The target is a probable nicotinate-nucleotide adenylyltransferase from Legionellales, and the sequence here may be just one domain of the protein. The site is a patch of helices bordered by strands and loops, with a mix of nonpolar and charged side chains. The binder is a helical miniprotein of 94 residues. All the structures and binding outcomes below are computed, and none has been measured.

Target sequence: MNNLIIYGGTFDPIHCGHLAIARHIQTLCHFDRFVFLPCQQNILKNRPSASAVNRVHMIELGLNEYNLNPDIFKIDTREIIRQTPSYMVKTLEDFRAKLGNDLPITLLLGADCLKHLSSWYQWQKLITLGNLLIIDRPHSATPDKSITTFLKPFVTGDLSTLLTKTKKYVCFYNAGRYDISSTNIRHAIKSNDKKHIYLPKTVFEYIKIHQLYC

Starting binder: GKEELRGLYEWVKEVIQIQNILEGRRDREPIERLDRAYEAGSAEGMKREVRRMMEDLRRSRLDEDTKEILRKAAEDALESLEEYERDERRGGRR

The predicted pose of the binder on its target:
Amino acid sequence: MNNLIIYGGTFDPIHCGHLAIARHIQTLCHFDRFVFLPCQQNILKNRPSASAVNRVHMIELGLNEYNLNPDIFKIDTREIIRQTPSYMVKTLEDFRAKLGNDLPITLLLGADCLKHLSSWYQWQKLITLGNLLIIDRPHSATPDKSITTFLKPFVTGDLSTLLTKTKKYVCFYNAGRYDISSTNIRHAIKSNDKKHIYLPKTVFEYIKIHQLYC
Amino acid sequence: GKEELRGLYEWVKEVIQIQNILEGRRDREPIERLDRAYEAGSAEGMKREVRRMMEDLRRSRLDEDTKEILRKAAEDALESLEEYERDERRGGRR
């Protein structure tokens, strides 16, 4: 293994946008490992509505339905198995400690994460531990100026950099048609609005069987 | 006490369920045995199920990083159950 990318999120639920973005990034870049890292809680959000077990199960179902290669696409459960909350900087420190100082590590961040990134514990340290790939969405609010000013010296337009450079590079990925929100999906399920439910079939069936998000 | 054992049971159940999902297993028997051990108030029964999980994990086809995460959670669960048993012996006699 010569590089990896980590897709962190609550995945409450995982949806077609997450899976399409992951697949498209892998088509462009060909990371040796693509890790889905479900989190206990985003510091800016309420607790996830679905349990950790249900969220992991839905990720597994989504990966299978999209035929994502299980030798490359992994689920890392270290954050949700803990009895205590974890911070992304500590999780990256764990990956760095295990994998060494020379391996390229990329953290894939959703647009929601970017606009609140300065609220993450020791957020400026993230770029010293790996690279950032930031999902840019057409309807996202502009991030705090302090965030964009801090990241600007690290920005590159060359995605191939993420495969070879250990850390300190920032790239943007345009979500385009994959601009889908778990919050909107949860609202659509609660209101029985089937027009806005962009879920893999197996994930939607799982949600119905387990009566999630009602 | 009773609240502490329930918390440990819920955590152990979560860890075993996650192992099953990652292995692609649908076998409910480990969970049913854990449920019975908890309903009996048996921390020793719960420890037995964690040890079965660890044995299954040793034979598992999961990659080593995934196994390490699950193994560490199982070891922490065993230690917590042992602490629970020690505390019940000291405090349950007051």

At the start, the binder's first helix lies across target Val53, His57, Glu60, Ile75, Thr77, Ile80, Ile81 and Gln83. Its fourth helix and the preceding loop reach target Arg33, Lys74, Arg78, Ile81 and Lys98. Each mutant is made from, and compared with, the best design so far, called the reference. Changes always refer to the binder.

## Mutant 1: D63N

Is predicted binding preserved, improved or reduced following D63N? It is greatly reduced, so the starting design remains the reference.

Binder Asp63 sits in the loop before the fourth helix and forms a salt bridge with target Lys74. Asparagine has nearly the same shape but no charge, and it only grazes that lysine. Losing the charge attraction is a plausible cause of the drop.

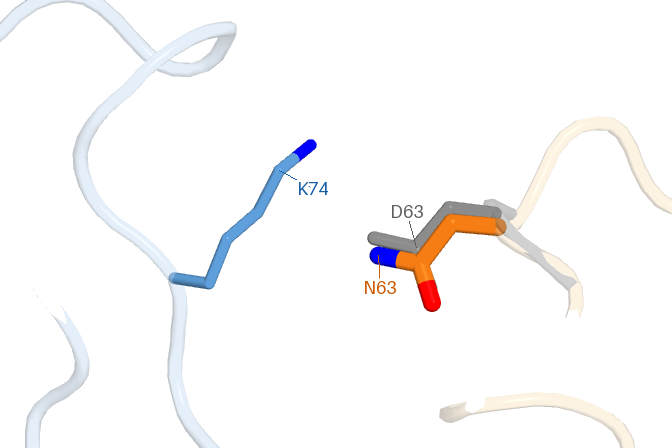
D63N beside target Lys74, with the old side chain in gray, the new one in orange and the target residue in blue. Throughout, dashed lines are the polar contacts of just the one model drawn; the text counts only contacts that most of the models share.

## Mutant 2: E14K

Does E14K disrupt the binder's association with the target? No, association is predicted to improve, and this mutant becomes the reference.

Glu14, in the binder's first helix, rests against target Val53. Lysine lies against target Ala52, Val53 and Ile81 and hydrogen bonds to the backbone of Ile80 and Arg82. Binder Trp11 also gains contact with target Arg82, while binder Leu22 leaves target Ile75. The target chain passes from helix to loop here, and such places often expose backbone carbonyl oxygens. Lysine probably fits because its amino group can donate hydrogen bonds to them, as a charged glutamate cannot, while its hydrocarbon stem covers nonpolar surface.

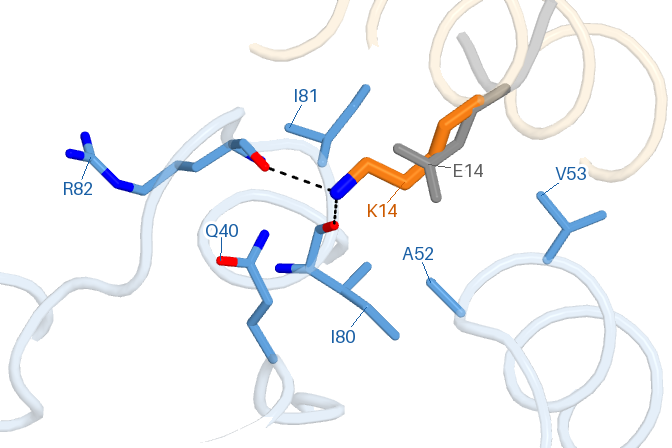
E14K among target Ala52, Val53, Ile80, Ile81 and Arg82.

## Mutant 3: I21P, R26K, D63E

Before I21P, R26K and D63E go on an order sheet, are they expected to hurt binding? Yes, predicted binding suffers badly, and the reference stays.

In the reference, binder Ile21 in the first helix touches target Val53 and His57. In the binder's loops, Arg26 brushes target His57 and Asp63 pairs with target Lys74. The mutant cannot be placed reliably on the target, so its contacts are unknown. Proline tends to break helices, which makes I21P a suspect, but the changes cannot be judged separately.

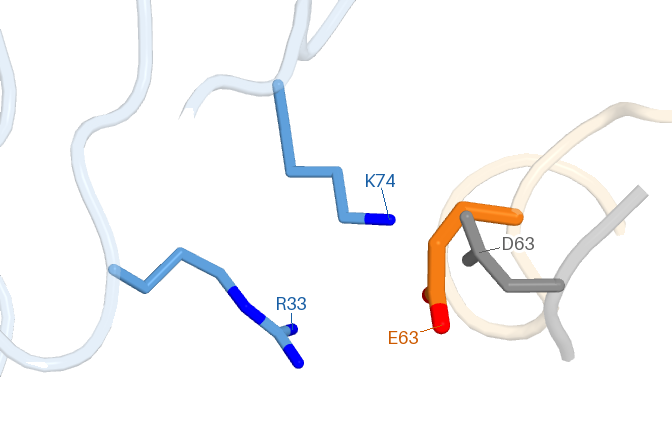
D63E near target Arg33 and Lys74, with the mutant laid onto the earlier design's pose.

## Mutant 4: R26L

Does R26L represent an improvement in predicted binding? No, it is a regression and is not kept.

Binder Arg26 makes only a glancing contact with target His57, and leucine makes no lasting contact at all. Binder Ile18 gains target Ile80, while binder Lys14 loses target Ala52. These small shifts do not explain the result well.

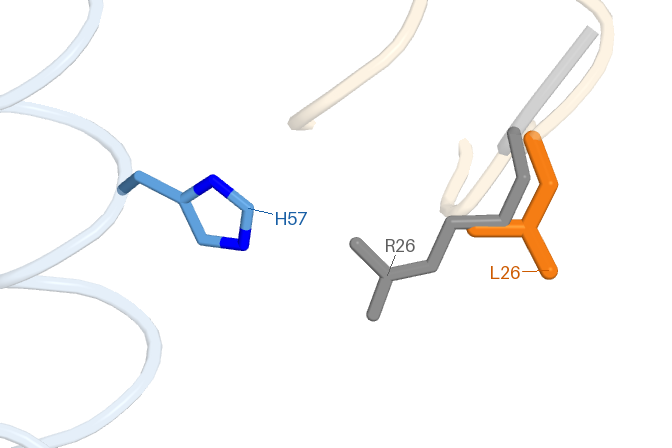
R26L near target His57.

## Mutant 5: G24K, E32R, A74G

With G24K, E32R and A74G together, is modelled binding preserved, improved or reduced? It is roughly preserved, and the reference is unchanged.

Binder Gly24, in the loop after the first helix, has no persistent target contact, whereas lysine reaches target Glu60 and forms a salt bridge. Binder positions 32 and 74, in the second and fourth helices, stay off the interface. Binder Ile18 gains target Ile80, but Lys14 loses target Ala52 and Asp63 loses its bridge to target Lys74. Gains and losses may cancel. Since that bridge can lapse without a net penalty, it may not be the whole explanation for D63N.

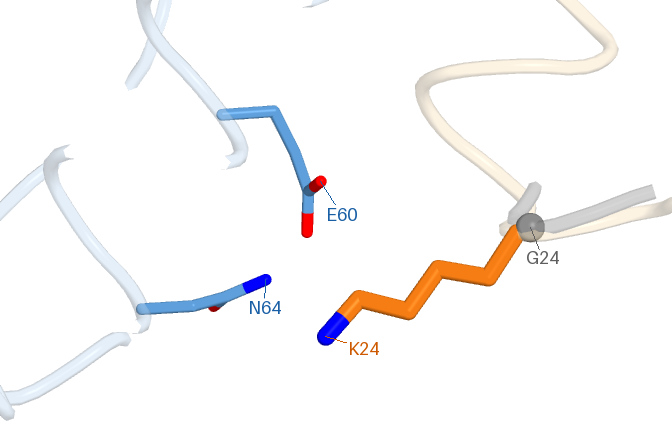
G24K near target Glu60 and Asn64.

## Mutant 6: L70F

Does L70F disrupt association with the target? No, predicted association is essentially unaffected, and the change is not carried forward.

Leu70, in the binder's fourth helix, only skims target Ile81. The larger phenylalanine settles against it, as does binder Ile69, and binder Ile18 picks up target Val53 and Val56. The ring appears to fit, but the added nonpolar contact brings no clear benefit.

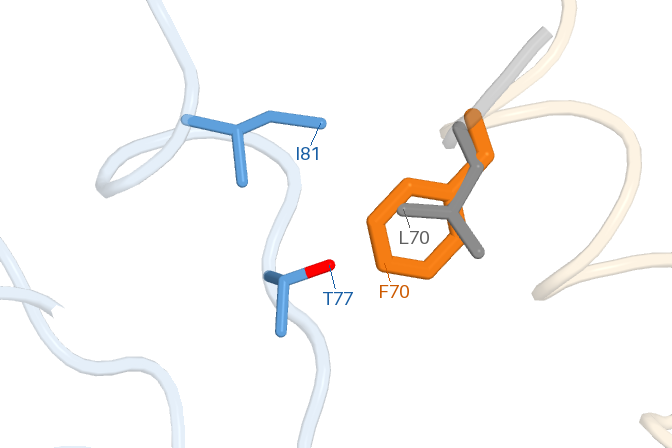
L70F near target Thr77 and Ile81.

## Mutant 7: L8E, K14W, L70Y

Would ordering L8E, K14W and L70Y together mean giving up predicted binding? Yes, a great deal of it, so the reference holds.

Binder Leu8, in the first helix, lightly touches target Gln83, and binder Leu70 does the same with target Ile81. The mutant yields no trustworthy arrangement on the target. Tryptophan is bulky and lacks the amino group with which Lys14 meets the target backbone, while a charge replacing Leu8 could unsettle the binder's own fold. Either might contribute, and L70Y cannot be excluded.

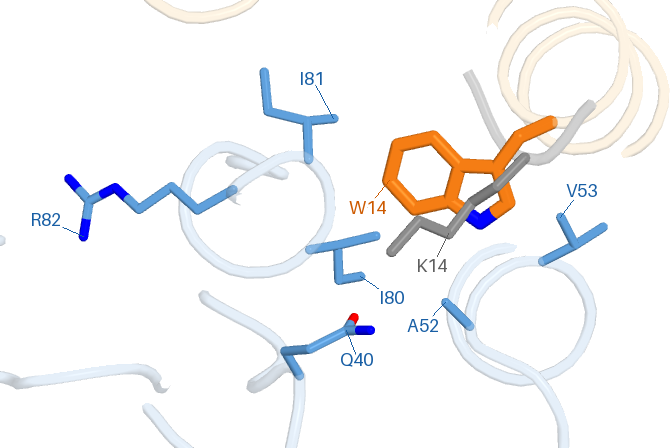
K14W among target Ala52, Val53, Ile80, Ile81 and Arg82.

## Mutant 8: D56S

Is the D56S mutant an improvement? No, its computed binding is neither better nor worse, and the reference stays.

Position 56 lies in the binder's third helix, where neither aspartate nor serine makes steady contact with the target. A neutral result is consistent with exchanging small polar residues away from the interface.

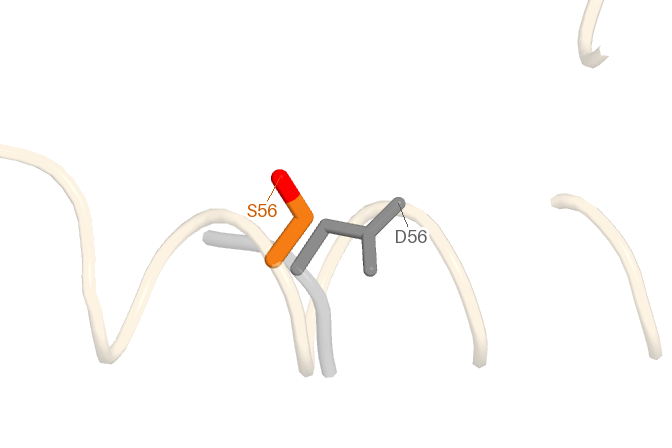
D56S, with no target residue close enough to be drawn.

## Mutant 9: K14R

Is predicted binding preserved, improved or reduced after K14R? It is reduced, so Lys14 stays.

Arginine keeps the positive charge and the hydrogen bonds to the backbone of target Ile80 and Arg82, but gives up lysine's close fit against target Ala52, Val53 and Ile81. New contacts from binder Ile18 to target Ile80 and binder Ile69 to target Ile81 do not compensate. This suggests that shape matters along with charge, and that arginine's broad, flat tip suits the spot less well.

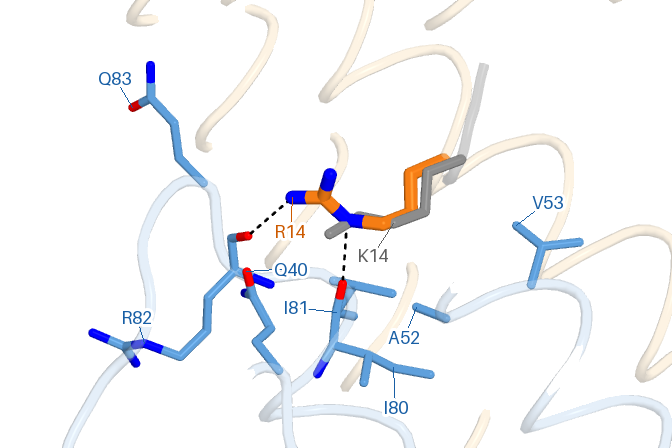
K14R among target Ala52, Val53 and Ile80 through Gln83.

## Mutant 10: D63F

Does D63F disrupt the modelled association? Yes, severely, and the mutant is set aside.

Phenylalanine leans against target Arg33 and Lys74 but cannot form aspartate's salt bridge. Contacts also shift along the binder's first helix. Ile21 gains target Val56 and Glu60, and Leu22 gains target Ile75, while Trp11, Lys14 and Ile18 lose target Arg82, Ala52 and Ile81, respectively. Taken with D63N, this suggests that the position favors aspartate, perhaps both for its charge beside a basic patch and for shaping the binder's loop.

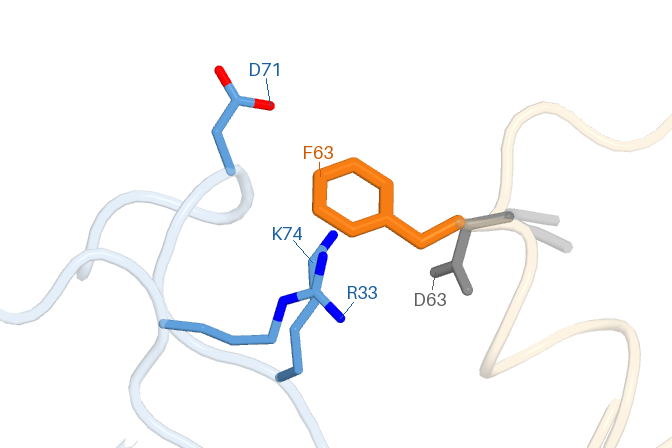
D63F near target Arg33, Asp71 and Lys74.

## Mutant 11: G7A, K14E, A73N

Before anyone orders G7A, K14E and A73N, does the combination hurt predicted binding? Yes, by a wide margin, and it is not kept.

Back at binder position 14, glutamate makes no backbone hydrogen bonds and only brushes target Ala52, Val53, Ile80 and Ile81. Alanine at position 7, in the first helix, loses glycine's faint contact with target Gln83. Asparagine at 73, in the fourth helix, still touches target Ile81. Binder Trp11 and Val15 lose target Arg82 and Ile81, while binder Ile21 and Leu22 gain target Glu60 and Ile75. Undoing E14K probably contributes, and a polar amide against Ile81 may add to the cost.

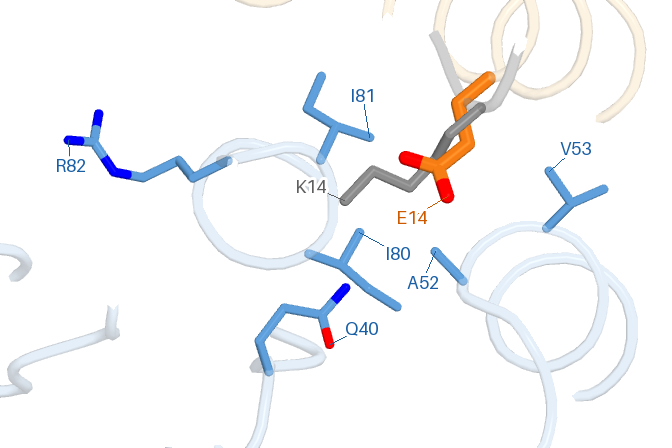
K14E among target Ala52, Val53, Ile80, Ile81 and Arg82.

## Mutant 12: R61N

Does R61N improve on the reference? No, predicted binding is about the same, and the change is dropped.

Binder position 61 shares a loop with Asp63, but neither arginine nor asparagine engages the target consistently. Being near an interface residue does not by itself make a position sensitive.

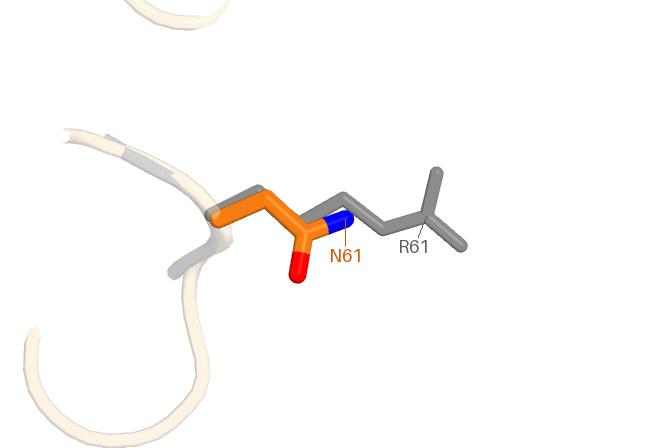
R61N, with no target residue near enough to show.

## Mutant 13: L5F, K14E, A74G

Following L5F, K14E and A74G, is computed binding preserved, improved or reduced? It is reduced, leaving the reference in place.

Binder positions 5 and 74, in the first and fourth helices, are off the interface before and after. Glu14 touches target Ala52 and Val53 but lacks lysine's backbone hydrogen bonds. Binder Trp11 loses target Arg82, and binder Val15 and Ala73 lose target Ile81. Binder Ile18 gains target Val53 and Val56, and Leu22 gains target Ile75. The weakened hold around target Ile81 is a likely cause, though the other changes could act through the binder's fold.

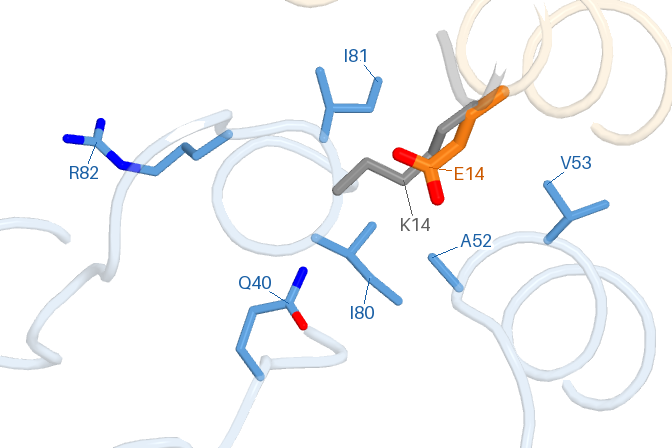
K14E in this mutant, near target Ala52, Val53, Ile80, Ile81 and Arg82.

## Mutant 14: I21Y

Is association disrupted by I21Y? No, it is predicted to be much the same, and Ile21 is retained.

Tyrosine keeps isoleucine's contacts with target Val53 and His57, adds Val56 and hydrogen bonds to Glu60. Binder Ile18 also gains target Val53, but binder Asp63 loses its bridge to target Lys74. A ring with a polar tip seems compatible with this partly nonpolar, partly charged surface, without offering a net gain.

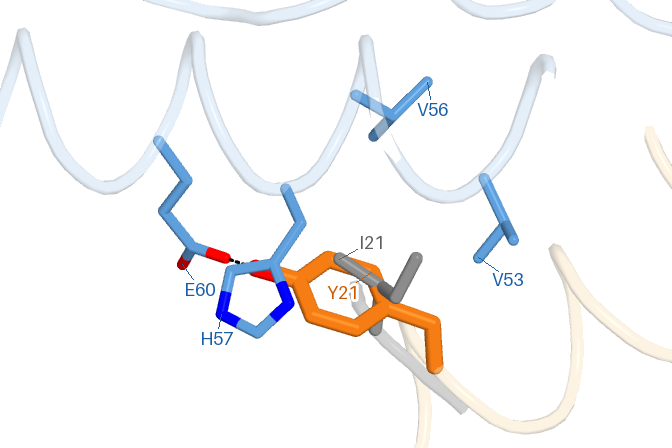
I21Y against target Val53, Val56, His57 and Glu60.

## Mutant 15: G7E, K14Q, R26Y

If G7E, K14Q and R26Y go on the order sheet, is binding expected to suffer? Yes, it is predicted to weaken, and the reference stands.

Binder Gln14 touches target Ala52 and Val53 and hydrogen bonds to the backbone of Ile80, but loses the bond to Arg82 and the contact with Ile81. Binder Glu7 lacks glycine's slight contact with target Gln83, Tyr26 grazes target His57 as arginine does, and Ile18 gains target Val53 and Val56. A neutral amide appears to do only part of lysine's job, although this mutant does not isolate K14Q.

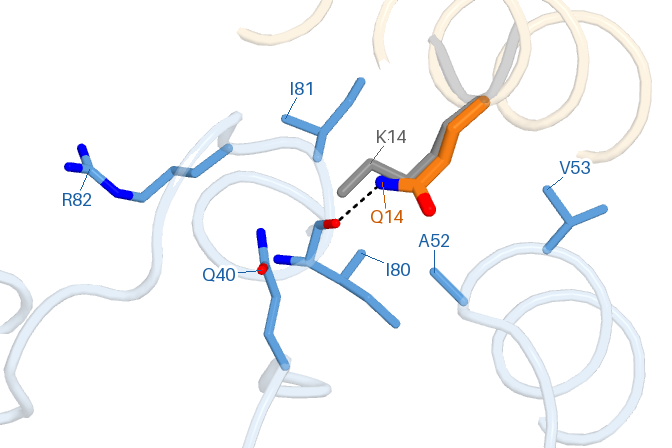
K14Q among target Ala52, Val53, Ile80, Ile81 and Arg82.

## Mutant 16: G24K, E29R, A77V

Do G24K, E29R and A77V together represent an improvement? Yes, predicted binding improves, and this mutant becomes the reference.

Where binder Gly24 has no stable contact, lysine forms a salt bridge with target Glu60 and a hydrogen bond to Asn64. Binder positions 29 and 77, in the second and fourth helices, remain off the interface. Binder Ile21 gains target Glu60 and Leu22 gains target Ile75, while Lys14 loses target Ala52. Unlike in mutant 5, the bridge from binder Asp63 to target Lys74 survives. Lys24 is the most visible addition, but it has now appeared in both a neutral and an improved combination, so the credit belongs to the set.

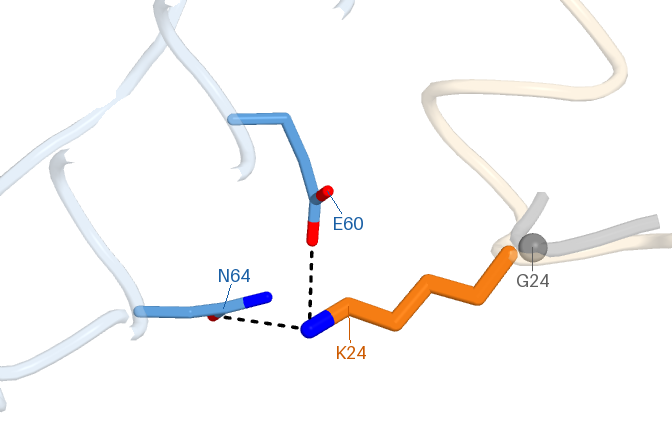
G24K beside target Glu60 and Asn64.

## What the target asks of a binder

The best design overall is mutant 16, which carries E14K, G24K, E29R and A77V. It is predicted to bind far better than the starting design, and its interface is modelled with confidence.

Final binder: GKEELRGLYEWVKKVIQIQNILEKRRDRRPIERLDRAYEAGSAEGMKREVRRMMEDLRRSRLDEDTKEILRKAAEDVLESLEEYERDERRGGRR

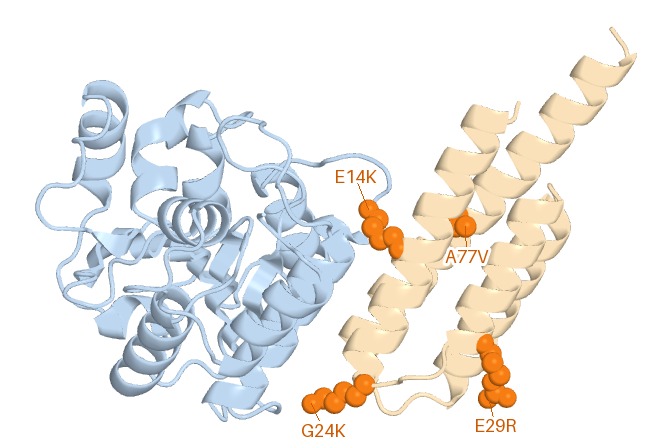
The whole final complex, with the target in pale blue, the binder in pale orange and the side chains that differ from the start as orange spheres.

The predictions favor a helix that covers the target's nonpolar patch, with charged residues anchoring the edges. Binder Val15, Ile18, Ile21, Leu22 and Ala73 supply nonpolar side chains for target Val53, Val56, Ile75, Thr77 and Ile81, with Gln17 and Ile69 adding contacts to target Val53 and Arg78. Binder Trp11 hydrogen bonds to the backbone of target Ile81 and lies against Arg82 and Gln83. Most of these positions are never varied, so their roles are inferred from the structures.

The clearest predicted preferences are for lysine at binder position 14, reaching the backbone of target Ile80 and Arg82, and aspartate at 63, facing target Lys74. Binder Asp65 adds a salt bridge to target Lys98, and Lys24 complements target Glu60 and Asn64 as part of a favorable combination.

The predictions argue against glutamate or even arginine at binder position 14, asparagine or phenylalanine at 63, and leucine at 26. Proline in the first helix and tryptophan or glutamine at 14 also look risky, though they appear only alongside other changes. Aromatic rings at 21 and 70 are tolerated, but their extra contacts do not by themselves improve predicted binding.